# Editing a minibinder against a Eubacteriales ATPase

The target is an ATPase from Eubacteriales, possibly just one domain of it.

Target sequence: MKDMIKQIVEADAEAKAFDEENQKNKEALAKEIDAQAKVIYDSYMSKAEETIERQSAYIDKDIRHQWQDTRQKHKSVLIKLKSDFEANADKWSDEIAKRTIG

Starting binder sequence: MLFTYMRMLLEAAEELDETEDEIDEVKEKAANGDIDEDDAEEEIDKLFKKVRRSLLKILVLRDAIKAAAAENGLEEEVETAVELADQLLS

All structures here are predictions, and every effect on binding is computed from them rather than measured.

## Helix 2 and its neighbours

How does a mutant with the binder helix 2 edits D45Q and R53W compare with the reference, the best design so far?

Result: It ranks lower, so the starting design remains the reference. Binder D45 forms a salt bridge with target R64, and binder R53 with target E49. The glutamine finds no lasting partner, while the tryptophan lies against target M45 and E49. That nonpolar contact apparently cannot replace the lost charge pairs.

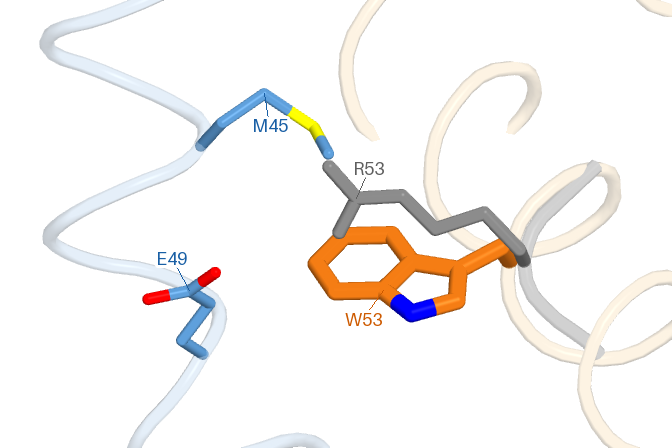
The R53W edit beside target M45 and E49, with the old side chain gray, the new one orange and target residues blue. Each close-up shows one of several predicted models, with close polar atoms joined by dashes; only those that persist from model to model count as bonds in the text.

What follows from L10R in helix 1 and L61Y in helix 2?

Result: The mutant scores far below the reference and has no reliable predicted placement. In the reference, binder L10 nestles against target L81, K82 and F85, and binder L61 against target Y41. Pushing a charge into the largely greasy first site is a plausible cause, although the bulkier tyrosine may contribute.

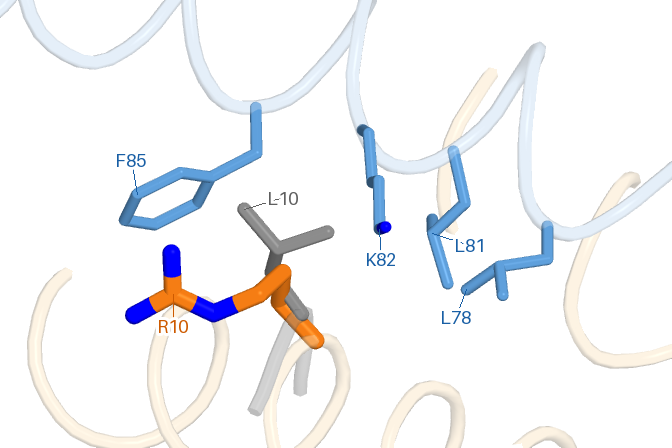
The L10R edit with target L78, L81, K82 and F85.

How does the binder fare with R52L in helix 2 and L84V in helix 3?

Result: These edits are predicted to impair binding severely, and the complex becomes uncertain. Binder R52 hydrogen-bonds to target S56, which a leucine side chain cannot do. Binder L84 rests on target V77, K80 and L81, which the shorter valine may struggle to reach.

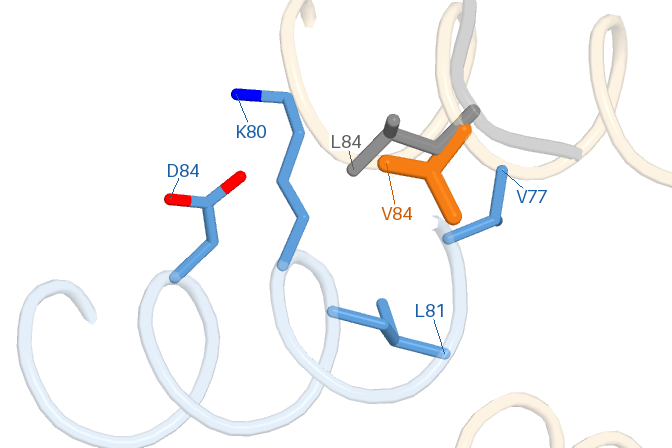
The L84V edit with target V77, K80, L81 and D84.

What do E41R and D45I, a turn apart on helix 2, do?

Result: They are predicted to be harmful. Both original acids pair with target R64, and neither replacement keeps a stable contact. Binder R52 also loses its hydrogen bond to target S56. Both mutants lacking D45 rank lower, which suggests that the target's arginine favors a negative partner.

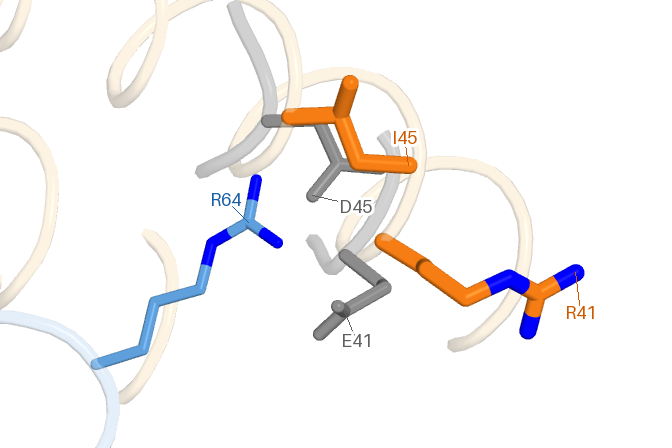
The D45I and E41R edits with target R64.

## Helix 1 and nearby patches

Where does a mutant with M1I at the N-terminus and I23M in helix 1 rank?

Result: Far lower, with no dependable binding arrangement predicted. Binder M1 lies across target Q36, A37 and I40, and binder I23 touches target W67. Both edits stay hydrophobic, so shape may matter, but the contacts do not explain so large a drop.

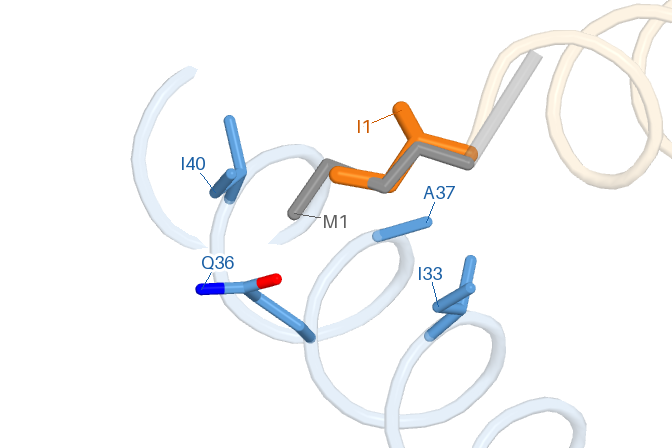
The M1I edit with target I33, Q36, A37 and I40.

What about K27V in helix 1 with L55I in helix 2?

Result: This mutant scores below the reference. Binder K27 leans on target W67, and binder L55 grazes target I59 and I63. Neither new residue holds a contact, and binder A64 leaves target Y44. Side chains that branch close to the backbone may lack the necessary reach.

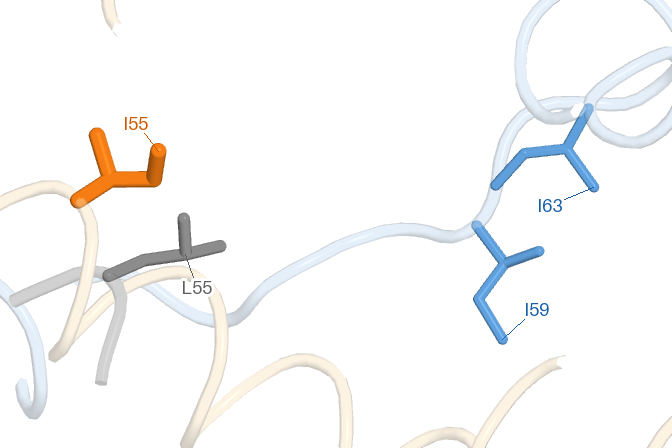
The L55I edit with target I59 and I63.

How do R7E in helix 1 and A64I in helix 2 affect the ranking?

Result: It barely moves, and neither edit is kept. Binder position 7 gives up its salt bridge to target D34 but sheds a like-charge encounter with target K38, and still touches target F85. Isoleucine at binder position 64 adds target Y41 to the alanine's contact with target Y44. Gains and losses may cancel.

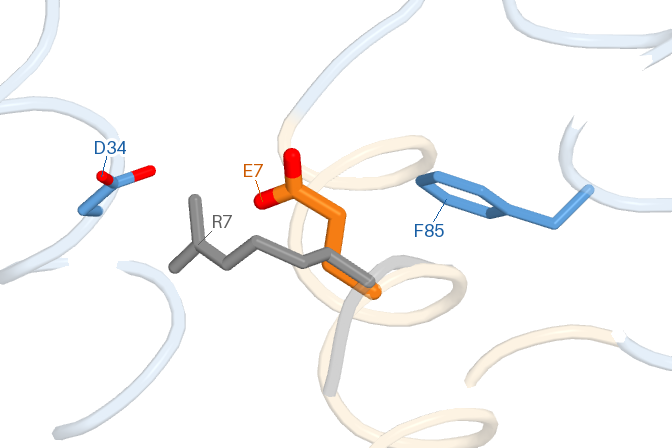
The R7E edit with target D34 and F85.

What happens with Y5F and E20A, both in helix 1?

Result: The pair is predicted to improve binding, and this mutant becomes the reference. Binder Y5 hydrogen-bonds to the backbone of target A37; phenylalanine instead packs against target A37 and I40. Binder E20 makes a salt bridge to target R71 and a hydrogen bond to target H74; alanine gives these up but keeps touching target W67.

Elsewhere, binder V51 gains target I63 and W67, and binder R52 gains target D60, while binder D17 loses its bridge to target R71. The smaller alanine may let the helices settle closer, though neither edit is tested alone.

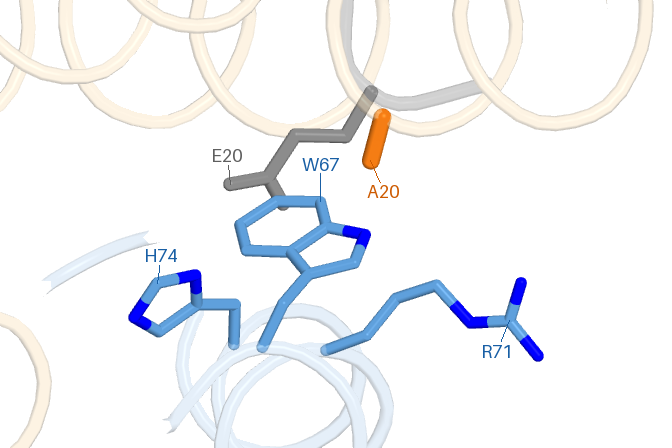
The E20A edit with target W67, R71 and H74.

## Helix 3 and the helices beside it

How does K57L in helix 2 combine with Q87H in helix 3?

Result: The mutant ranks far lower, and its position on the target is doubtful. In the reference, binder K57 contacts target M45 and binder Q87 contacts target V77. Long, flexible side chains may suit these spots, but the contacts offer no clear explanation.

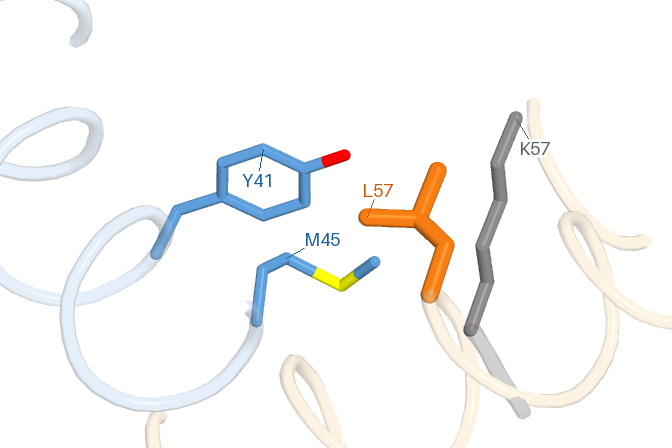
The K57L edit with target Y41 and M45.

What is the effect of D24T in helix 1 and L84E in helix 3?

Result: Predicted binding is greatly impaired. Binder D24 forms a salt bridge with target R71, which threonine only brushes. Glutamate at binder position 84 still meets target V77 and K80 but loses target L81. Together with the L84V mutant, this suggests a need for both leucine's reach and its nonpolar character.

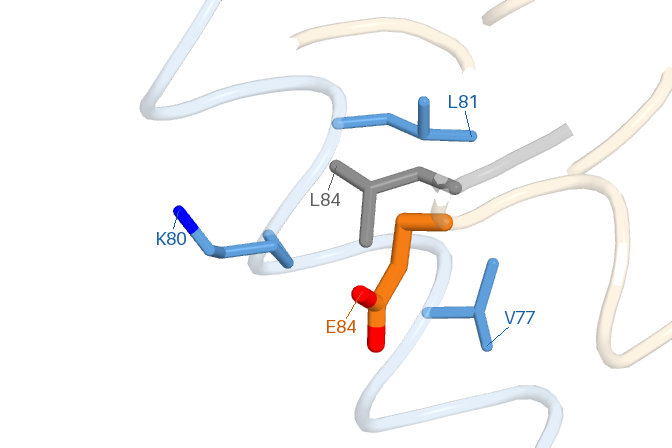
The L84E edit with target V77, K80 and L81.

How does a mutant with A64L in helix 2 and L88F in helix 3 score?

Result: Above the reference, which it replaces. Binder A64 has no persistent contact at this stage, whereas leucine reaches target Y41 and Y44. Binder F88 keeps the old leucine's contacts with target H74 and V77, including a backbone hydrogen bond to the histidine, and adds target L78.

Fuller hydrophobic packing probably helps. Yet isoleucine at binder position 64 reaches the same tyrosines in a mutant that ranks level, so that contact alone does not ensure a gain.

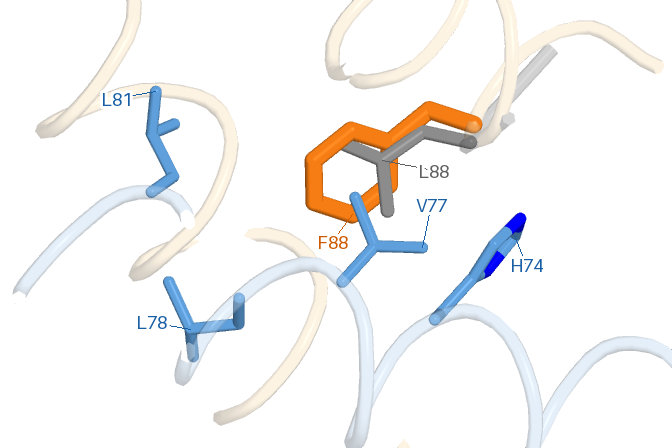
The L88F edit with target H74, V77, L78 and L81.

## The faces of helices 1 and 2

What comes of R7W in helix 1 and R52V in helix 2?

Result: They are predicted to be very harmful. Tryptophan keeps binder R7's contact with target F85 but not its bridge to target D34. Binder R52 stretches along target I52, S56, I59 and D60, pairing with the aspartate; valine touches only the last two, without a salt bridge. Since the R7E mutant is tolerated and the R52L mutant is not, losing R52 is the likelier cause, though tryptophan's bulk could also matter.

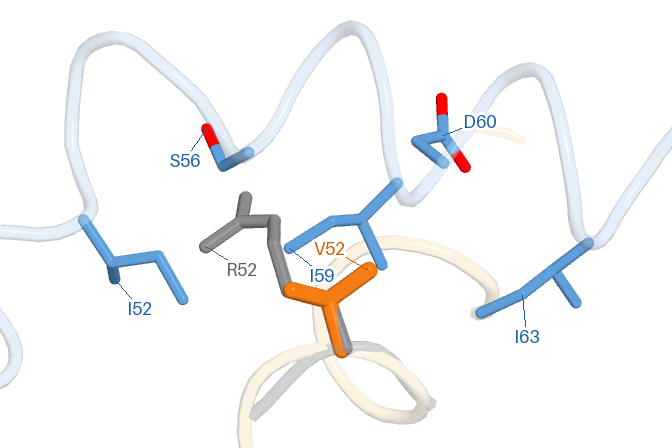
The R52V edit with target I52, S56, I59, D60 and I63.

Where do E14S in helix 1 and L64Y in helix 2 leave the binder?

Result: It scores far below the reference. Binder E14 lies against target K82, while serine only skims target L78 and K82. Tyrosine at binder position 64 keeps target Y44 but trades target Y41 for I40, and binder E41 loses its bridge to target R64. The ring may be too large for a site that accepts leucine or isoleucine.

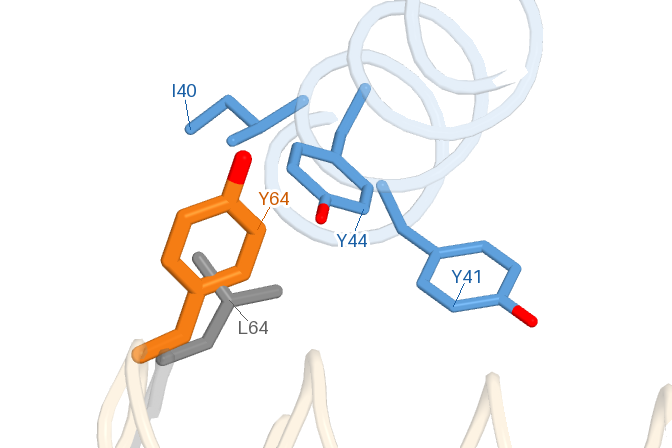
The L64Y edit with target I40, Y41 and Y44.

How does A13Q in helix 1 fare alongside R53E in helix 2?

Result: The mutant ranks much lower. Binder A13 only grazes target L78 and L81, whereas glutamine hydrogen-bonds to target H74 and presses on it and target L81. Binder position 53, however, loses target M45 and its bridge to target E49. Repulsion between the glutamates may outweigh the new bonds, or glutamine may crowd its site.

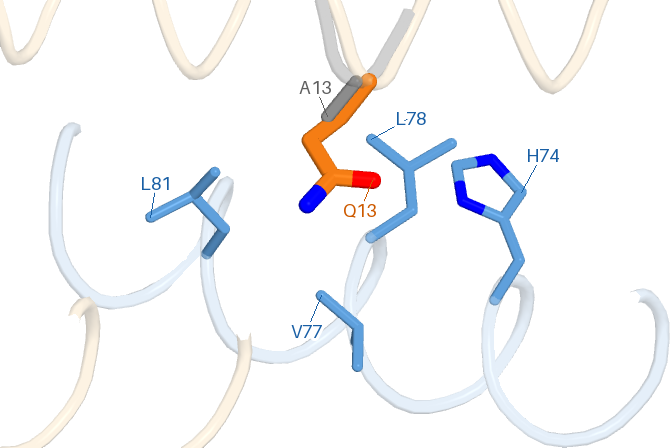
The A13Q edit with target H74, V77, L78 and L81.

## The start of helix 1 and the flanks of helix 2

What do F3Y and A13N, both in helix 1, bring?

Result: They are predicted to impair binding. Binder F3 touches target F85, and tyrosine adds target A89, W92 and S93. Asparagine at binder position 13 makes the same contacts as glutamine, while binder V51 loses target I63. Both amide mutants rank lower despite their added hydrogen bonds, hinting that this site prefers something small and nonpolar.

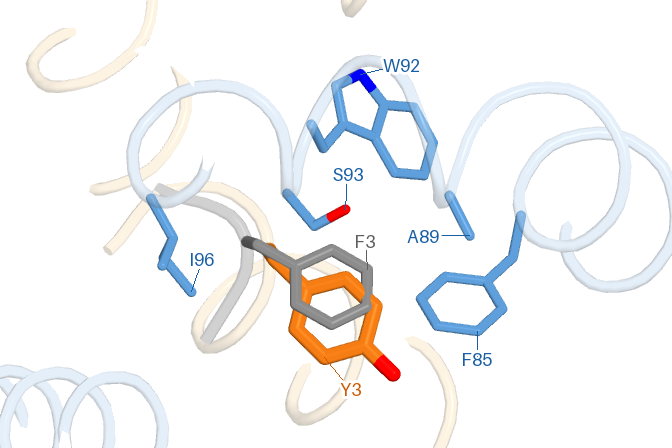
The F3Y edit with target F85, A89, W92, S93 and I96.

How does the binder respond to I44L and N72G in helix 2?

Result: The edits are predicted to be harmless but bring no gain, so the reference stays. Leucine firms up binder I44's faint contact with target R64. Glycine, like binder N72, hardly meets target R99. These positions seem peripheral.

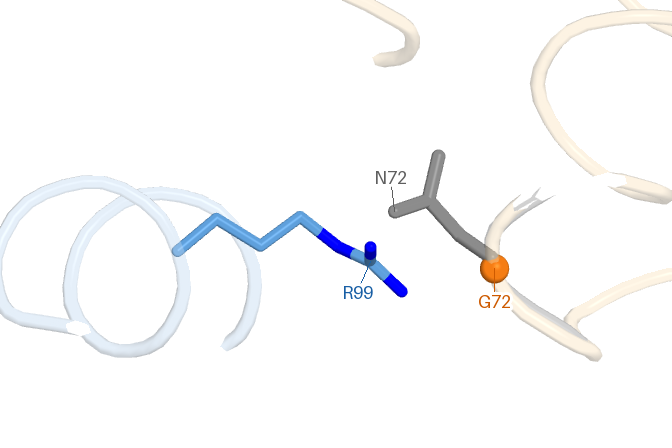
The N72G edit with target R99.

What if F3Y is paired with M6L, also in helix 1?

Result: The mutant scores level with the reference and is not adopted. The tyrosine touches target F85, A89 and I96, and leucine preserves binder M6's contact with target W92. Because F3Y is tolerated here, A13N is the likelier source of the earlier drop.

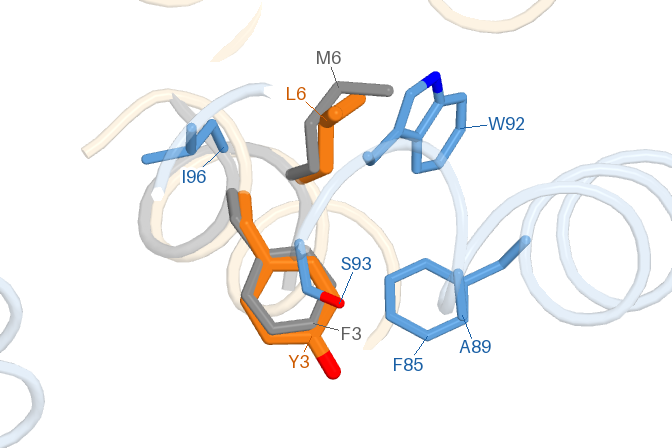
The F3Y and M6L edits with target F85, A89, W92, S93 and I96.

## What this target wants

The best design carries Y5F, E20A, A64L and L88F, and ranks far above the start.

Final binder sequence: MLFTFMRMLLEAAEELDETADEIDEVKEKAANGDIDEDDAEEEIDKLFKKVRRSLLKILVLRDLIKAAAAENGLEEEVETAVELADQFLS

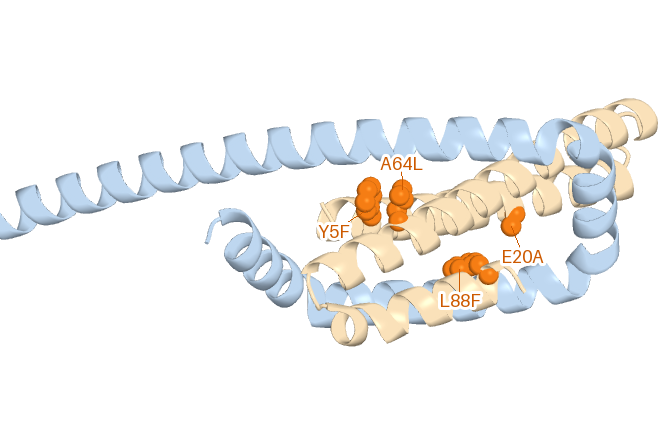
The whole final complex, with the target pale blue, the binder pale orange and side chains that differ from the start as orange spheres.

The predictions favor well-fitted hydrophobic side chains along the target's helices, although paired edits leave individual contributions uncertain. Binder L10, L84 and F88 cover the stretch from target H74 to F85. Binder L56, V60, L61 and L64 cover target Y41 to I52, with M1 and F5 near target A37. Binder A20, I23, F48 and V51 surround target W67.

Around this packing, the predictions favor complementary charges: binder acids at 41 and 45 for target R64, binder R52 for target D60, and binder R53 for target E49. Binder positions 3, 6, 44 and 72 appear more forgiving.

They disfavor charges at binder positions 10 and 84, shorter side chains at 52 and 84, amides at 13, an acid at 53 and tyrosine at 64. Extra hydrogen bonds alone do not ensure better predicted binding.